Nanobody side chains against a DUF2284 protein

The only tryptophan in the target, a DUF2284 domain-containing protein from Eubacterium callanderi, lies on a strand that follows the N-terminal helix, where a designed nanobody is modelled to sit. Nothing here is measured in a lab: structures and outcomes alike are computed.

Target sequence: MKNRIDELIKKYQFWEVVSIQPSQIQIKKEIRKLCEKNDCGQYGKNYMCPPAVGSLEDYEKRVNTYKKGLLLSQVFKIESRMDYRRMKEVLEEFGQNMKEFHLEIKQSGIDGDVYSAGHCTLCKKCAILSEQPCRFPEFAMPSLEAAGIDVVKLSSDSGLMYNNGADSFTMIGLLLYND

Starting nanobody: QVQLQESGGGLVQAGGSLRLSCAASERIFDFFGMGWFRQGPGKEREFAAAIEVIGGSTYYADSVKGRFTISRDNDKNTVYLQMNSLKPDDTAVYYCAASLRYRRGGYYEESLYDYWGQGTQVTVSS

The two are predicted to dock like this:
């Protein structure tokens, strides 16, 4: 199991991976409220976003079912954070990478959850917009913010490097799992 | 609580060999990497060698390439540094280190390593 995860870490070219204890993850209302400010435009438009994403109490319970955690980063080259087209590409590329990583974790029989940056992107338009059930409930991934997880604090506490240079942007995901 | 214990240091003549051992109190496959650093008299501590716990890839400082070999025995929770063709400049305290983190291309950096041993003295006489 650890061997398979290490293979996937190399396959997806994660820049840094840090072991954390899931029991140290704090689920915070103020982090969920950042998601509810709707800066990404997905509030109420996606099953993995508030309000449909579920309660913070449920996520606290889910996190506490796992004994092992990994913070995983990818570093993307950028010329400027003001290049919004490039920043959108980075978010989309990271999201696709984390989706594929999540699928491979599940296909390997690993008992685990994957959390990503940004909203669920399994569908071009979420089924919630047409009042239909989620098309892929077993593969939908909430963001760290929607789950109430302060990824900046978690990175700082674990020593994961958030700033990897002025010409780069760091994206961070989380794997929680049992052996 | 991870504890690392080095052994195998000592006095050796130039051209000789020593093998250092580092025994870990925890299973070593719970780490991403283990390595050896060394600090000579009046010098900064420097990278010598590292091994990825899974996959077994090895890394060496230029100053020791071809002379030092790092290896592991997962069953014994032990990492080894075989040091051959020793030179007086190899005189140093050698520290074992272990990491709960993986960073691409970062094995030479001390900041990668979370746990450190007490060190073992290696003295190479001319």
């Amino acid at each position: 199991m650890k061997n398979r995860i290490d293979e996937l870490i190399k396959k997806y070219q994660f820049w840094e991976v840090v072991s954390i204890q899931p029991s140290q993850i704090q689920i915070k209302k103020e982090i969920r409220k950042l998601c509810e400010k709707n800066d990404c435009g997905q509030y109420g438009k996606n099953y993995m976003c508030p309000p449909a994403v579920g309660s913070l109490e449920d996520y606290e319970k889910r996190v506490n079912t796992y004994k092992k955690g990994l913070l995983l980063s990818q570093v993307f080259k950028i010329e400027s954070r003001m290049d919004y087209r490039r920043m959108k590409e980075v978010l989309e590329e990271f999201g696709q990478n984390m989706k594929e990583f999540h699928l491979e974790i599940k296909q390997s029989g690993i008992d685990g959850d994957v959390y990503s940056a940004g909203h669920c992107t399994l569908c071009k338009k979420c089924a919630i917009l047409s009042e239909q059930p989620c098309r892929f409930p077993e593969f939908a991934m909430p963001s760290l913010e929607a789950a109430g997880i302060d990824v900046v604090k978690l990175s700082s506490d674990s020593g994961l490097m958030y700033n990897n240079g002025a010409d780069s942007f760091t994206m961070i995901g989380l794997l929680l799992y049992n052996d | 609580q991870v504890q690392l214990q080095e052994s195998g240091g000592g006095l050796v003549q130039a051209g000789g060999s020593l093998r250092l051992s580092c025994a870990a109190s925890e299973r070593i496959f719970d780490f991403f990497g283990m390595g050896w650093f060394r600090q000579g008299p009046g010098k900064e501590r420097e990278f010598a060698a590292a091994i990825e716990v899974i996959g077994g890839s090895t890394y060496y400082a230029d100053s020791v390439k071809g002379r030092f070999t790092i290896s592991r025995d997962n069953d014994k929770n032990t990492v080894y540094l075989q040091m051959n063709s020793l030179k007086p400049d190899d005189t140093a305290v050698y520290y074992c280190a272990a990491s709960l983190r993986y960073r691409r291309g970062g094995y030479y950096e001390e900041s990668l390593y979370d746990y450190w041993g007490q060190g073992t003295q290696v003295t190479v006489s001319s």

Numbering runs sequentially along each chain rather than by an antibody scheme. Every change is made to the template, meaning the best nanobody so far.

In the nanobody's CDR3 loop, Leu100 hydrogen-bonds through its backbone to target Ser19, and Arg103 forms a salt bridge with target Glu16. Does Leu100→Met with Arg103→Val strengthen binding? No, predicted binding gets much weaker, and no reliable pose emerges. Valine cannot keep the salt bridge, a plausible cost, though methionine may share the blame.

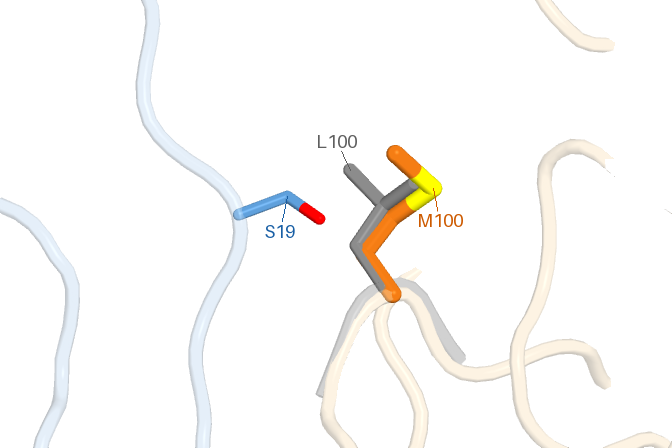
Leu100→Met overlaid on the template's pose, with the old side chain gray, the new one orange and target Ser19 blue. Only one of the repeated predictions is pictured each time, with dashes for its possible hydrogen bonds; a bond that most other predictions lack is treated as absent in the text.

In CDR1, Phe31 grazes target Lys2, while Phe32 rests against target Lys2, Ile9 and Leu70. Suppose someone swaps in Phe31→Lys and Phe32→Tyr. Would that be an upgrade? No, a large predicted downgrade, with the nanobody's placement uncertain. A hydroxyl may suit that greasy patch poorly, or the new lysine may repel target Lys2.

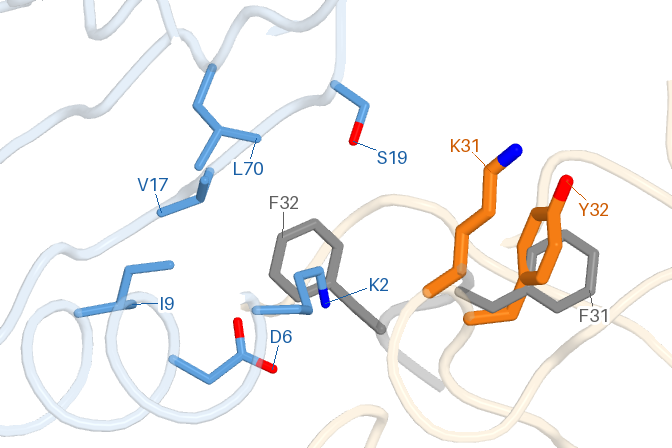
Phe31→Lys and Phe32→Tyr overlaid near target Lys2, Ile9 and Leu70.

Ile54 in CDR2 touches target Asn3 and Asp6. Arg101 in CDR3 pairs with target Glu16, lies against Val18 and hydrogen-bonds to the backbone of Ser158 and Gly159. Is Ile54→Ser with Arg101→Tyr expected to increase affinity? No; a large decrease is expected, and no convincing complex forms. Serine offers less packing surface and tyrosine lacks arginine's charge, so either could be responsible.

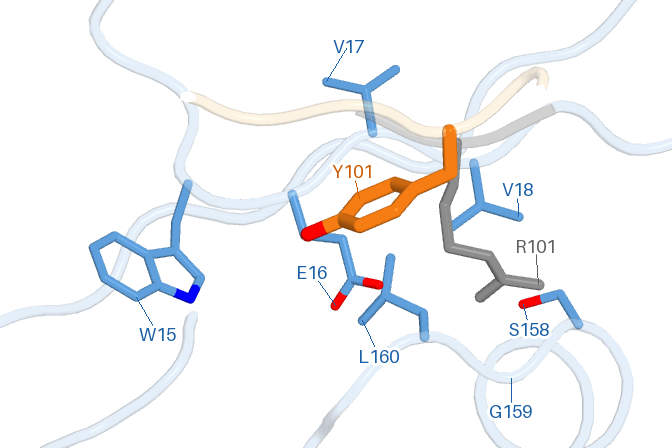
Arg101→Tyr overlaid near target Glu16, Val18, Ser158 and Gly159.

Does Arg101→Tyr strengthen binding when paired instead with Phe32→Ile, which replaces the ring beside target Ile9 and Leu70? No, modelled binding is far weaker, with no trustworthy pose. Besides the loss of arginine's hydrogen bonds, isoleucine may underfill the ring's space.

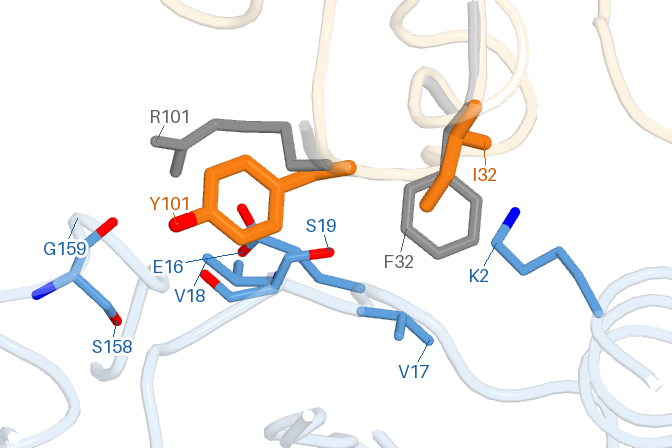
Arg101→Tyr and Phe32→Ile overlaid near target Lys2, Glu16 and Val18.

Suppose Phe31→Trp enlarges the ring near target Lys2, and Tyr102→His replaces a CDR3 residue that covers target Ile9 and Val17 and pairs with the latter's backbone. Would that be an upgrade? No, a steep computed downgrade, leaving the contacts unresolved. Histidine may be too small and polar for that surface, and tryptophan may crowd its neighbours.

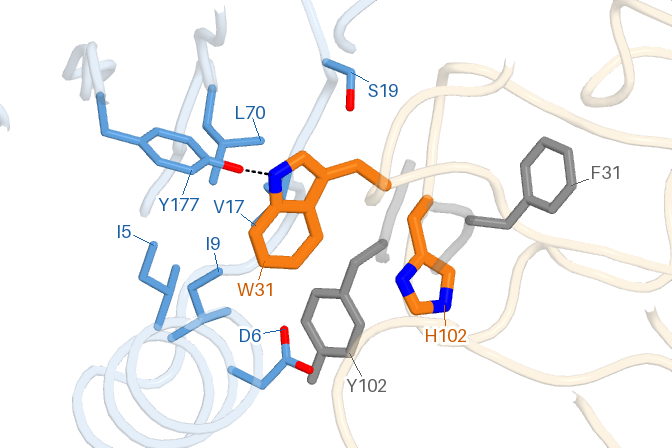
Phe31→Trp and Tyr102→His with target Ile5, Ile9, Val17 and Leu70.

Is Arg101→Leu alone, at the position reaching target Glu16, Val18, Ser158 and Gly159, expected to increase affinity? No; a sharp decrease is expected, and the variant cannot be placed reliably. Leucine offers hydrophobic packing but no side-chain hydrogen bonds, suggesting that arginine's long reach and polar tip matter.

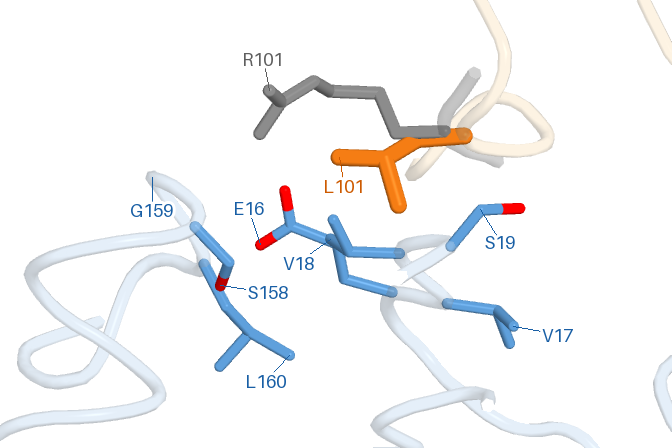
Arg101→Leu overlaid near target Glu16, Val18, Ser158 and Gly159.

Does Tyr102→Asn, replacing the ring over target Ile9 and Val17, strengthen binding? No, predicted binding gets much weaker, without a dependable pose. Asparagine could in principle make the same backbone bonds, so the missing ring is the likely cause.

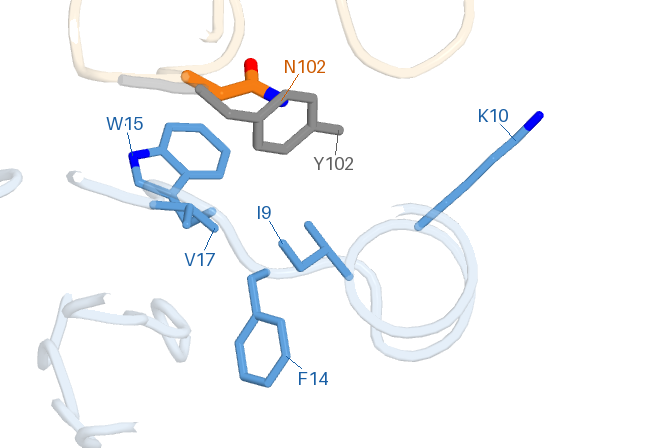
Tyr102→Asn with target Ile9, Lys10 and Val17.

Phe29 in CDR1 only brushes target Lys2, and Ile54 leans on target Asn3 and Asp6. Would swapping in Phe29→Tyr and Ile54→Val be an upgrade? Yes, a predicted upgrade, and this variant becomes the template. Tyr29 settles against target Lys2 and hydrogen-bonds to it through its own backbone, while Val54 keeps isoleucine's partners. Nanobody Arg27 gains a salt bridge with target Asp179, though it also nears the like charge of Lys68. CDR1 seems better seated, but neither change can be credited alone.

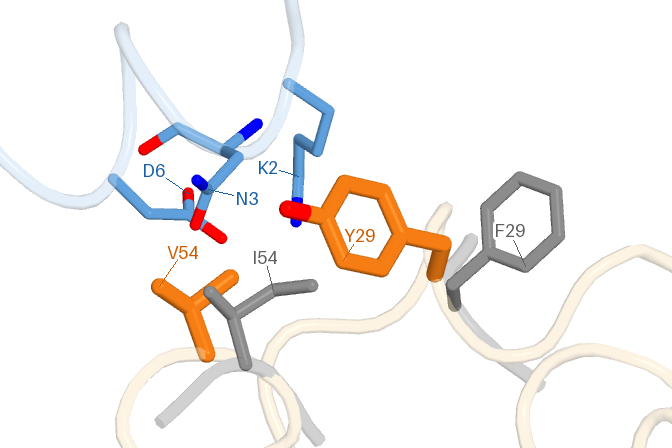
Phe29→Tyr and Ile54→Val with target Lys2, Asn3 and Asp6.

The backbone of nanobody Phe31 now bonds to target Lys2, and Tyr102 still covers target Ile9 and Val17. Is Phe31→Tyr with Tyr102→Phe expected to increase affinity? No; a large decrease is expected, with no clear docking arrangement. One hydroxyl is added and another removed, and the template's contacts do not explain so great a loss.

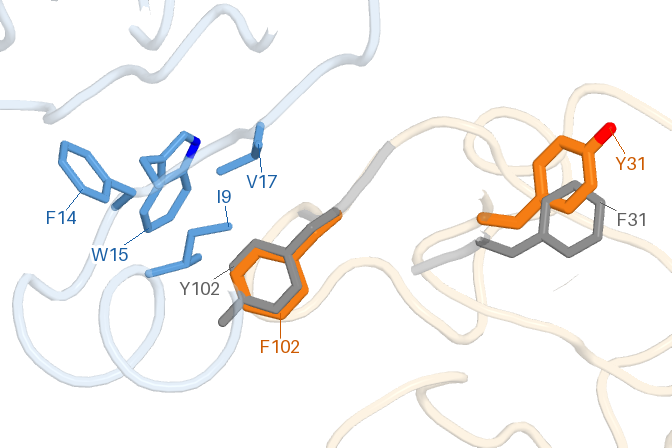
Phe31→Tyr and Tyr102→Phe with target Ile9, Phe14, Trp15 and Val17.

Does Tyr29→Glu, putting an acid where the ring meets target Lys2, strengthen binding? No, computed binding stays about the same, and the template keeps tyrosine. Glu29 hardly reaches the lysine, while nanobody Arg104 picks up contact with target Phe14. That gain may offset the loss, or the ring may be dispensable.

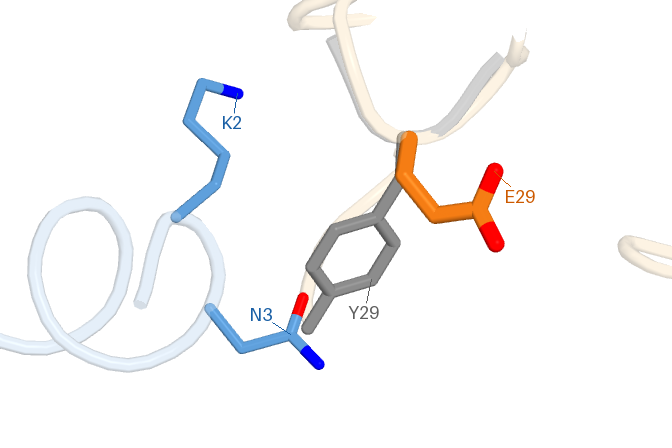
Tyr29→Glu with target Lys2 and Asn3.

Suppose Tyr102→Phe, over target Ile9 and Val17, comes with Arg103→Phe, at the salt bridge to target Glu16. Would that be an upgrade? No, a predicted downgrade. Phe102 keeps tyrosine's contacts and adds target Lys10, while Phe103 lies against target Trp15 and Glu16 without pairing charges. Nanobody Arg27 also loses its salt bridge, and Phe31 its hydrogen bond. The extra packing apparently fails to repay these polar losses.

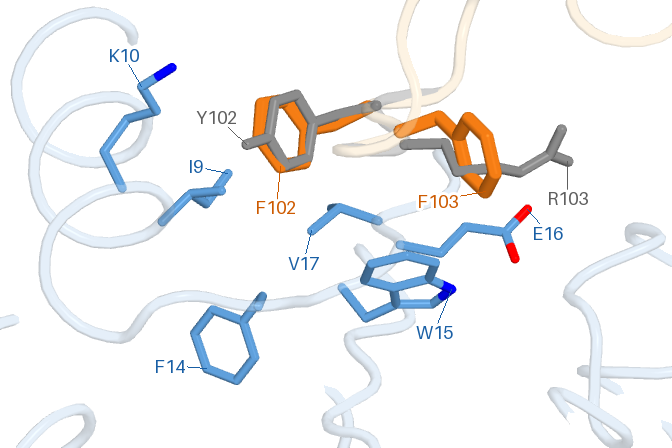
Tyr102→Phe and Arg103→Phe with target Ile9, Trp15, Glu16 and Val17.

Val53 in CDR2 has no steady partner, and Leu100 holds target Ser19 only through its backbone. Is Val53→Tyr with Leu100→Tyr expected to increase affinity? Yes, a large increase is expected, and both enter the template. Tyr100 keeps the backbone bonds and also presses against target Ser19, while Tyr53 skims target Lys2 and Asp6. Nanobody Val54 shifts from target Asp6 to Ile9, and nanobody Glu52 loses its salt bridge with target Lys10. Better packing plausibly outweighs that loss, though each tyrosine's share is unknown.

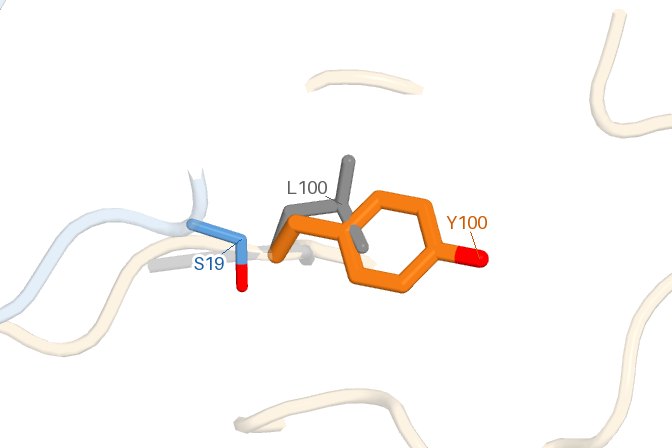
Leu100→Tyr with target Ser19.

Asp30 in CDR1 pairs with target Lys68, close to the like-charged Asp179. Arg104 in CDR3 touches target Gln13 and Trp15 and bonds to both backbones. Does Asp30→Tyr with Arg104→Gly strengthen binding? No, modelled binding is far weaker and the pose uncertain. Tyrosine forfeits the charge pair, and flexible glycine may loosen the loop.

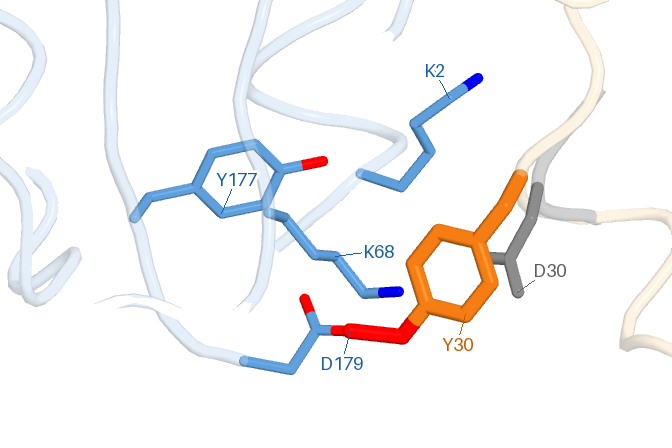
Asp30→Tyr with target Lys2, Lys68, Tyr177 and Asp179.

Nanobody Val54 now contacts target Ile9 and Lys10, and Tyr100 rests on target Ser19. Would swapping in Val54→Ile and Tyr100→Phe be an upgrade? No, a large predicted downgrade. Both positions keep their partners, and Ile54 adds target Asp6, so the contacts leave this unexplained. The extra methyl group or the missing hydroxyl could matter.

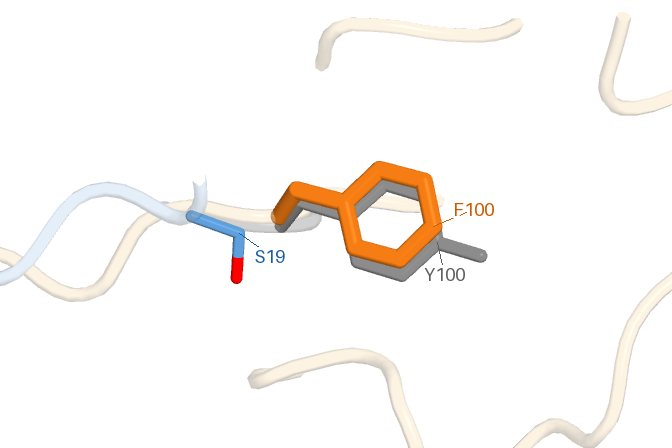
Tyr100→Phe with target Ser19.

Is Arg104→Gln, at the contact with target Gln13 and Trp15, expected to increase affinity? Yes, an increase is expected, and the template takes the change. Gln104 no longer packs against target Gln13 but keeps the other contacts and adds a hydrogen bond to the backbone of target Phe14. A shorter, neutral amide seems to fit this stretch of backbone better.

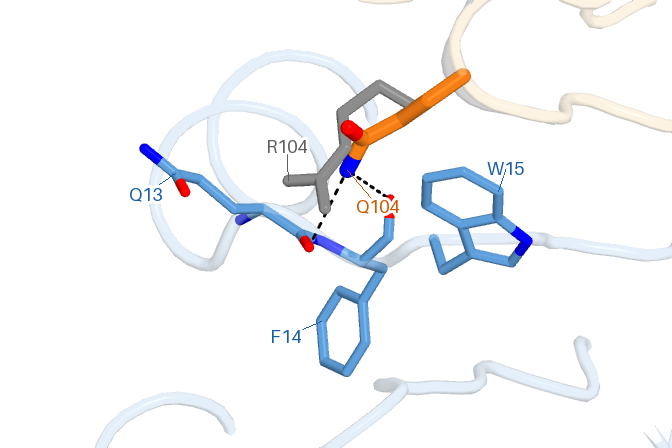
Arg104→Gln with target Gln13, Phe14 and Trp15.

In this template, Arg101 still meets target Val18, Ser158 and Gly159 but lacks its earlier salt bridge. Does Arg101→Tyr alone strengthen binding? No, predicted binding gets much weaker, with no credible placement. A rigid ring probably cannot reproduce arginine's hydrogen bonds to the target backbone.

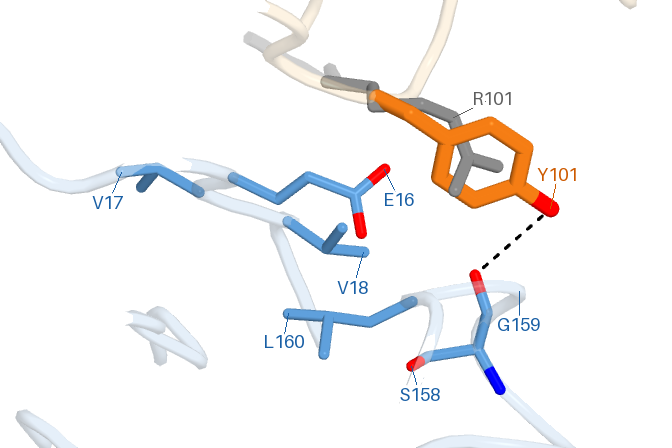
Arg101→Tyr with target Val18, Ser158 and Gly159.

Nanobody Tyr29 now bonds to the backbone of target Met1, Lys2 and Asn3. Suppose Tyr29→Leu joins Arg101→Leu, at the link to target Ser158 and Gly159. Would that be an upgrade? No, a severe computed downgrade, without a settled pose. Neither leucine side chain can hydrogen-bond, and the earlier result for Arg101→Leu suggests that this change could suffice.

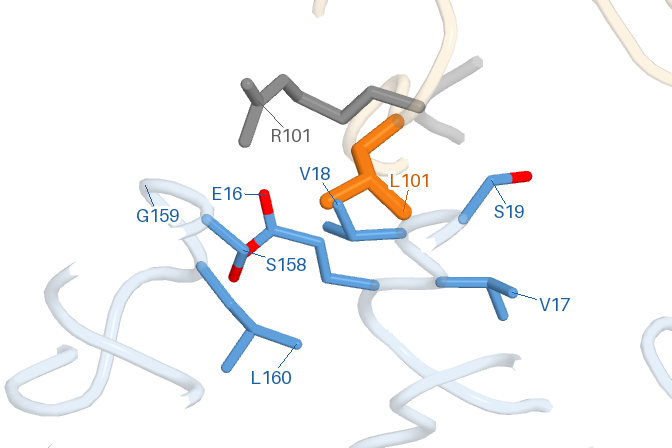
Arg101→Leu overlaid near target Val18, Ser158 and Gly159.

The best design carries Phe29→Tyr, Val53→Tyr, Ile54→Val, Leu100→Tyr and Arg104→Gln. It is predicted to bind far better than the start, with a confidently modelled interface.

Final nanobody: QVQLQESGGGLVQAGGSLRLSCAASERIYDFFGMGWFRQGPGKEREFAAAIEYVGGSTYYADSVKGRFTISRDNDKNTVYLQMNSLKPDDTAVYYCAASYRYRQGGYYEESLYDYWGQGTQVTVSS

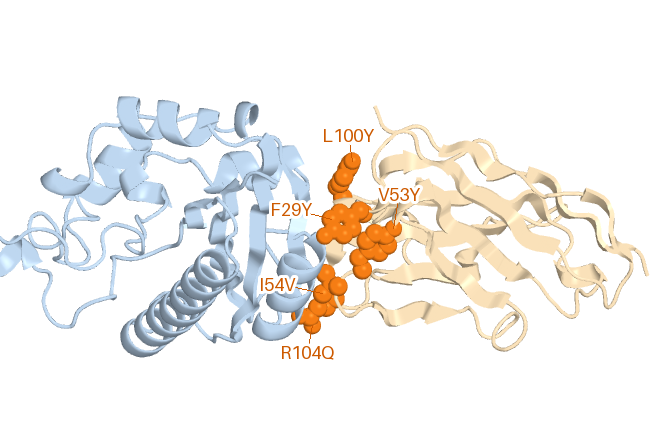
The final complex, with the target pale blue, the nanobody pale orange and the changed side chains as orange spheres.

Against this target, the predictions favor a CDR3 that pairs its backbone with target Trp15, Val17 and Ser19. Single changes give the firmest evidence, supporting arginine at nanobody position 101 to reach the backbone of target Ser158 and Gly159, tyrosine at 102 to cover target Ile9 and Val17, and glutamine at 104 to bond to the backbone of target Gln13 and Phe14.

Paired changes lend more tentative support to nanobody Tyr100 with Tyr53, a compact Val54 on the target helix, Phe32 on the hydrophobic patch, and Arg103 and Asp30 opposite target Glu16 and Lys68, respectively. Position 29 accepts tyrosine or glutamate. The predictions argue against leucine or tyrosine at 101, small polar residues at 102, and trading the charges at 30 and 103 for uncharged bulk.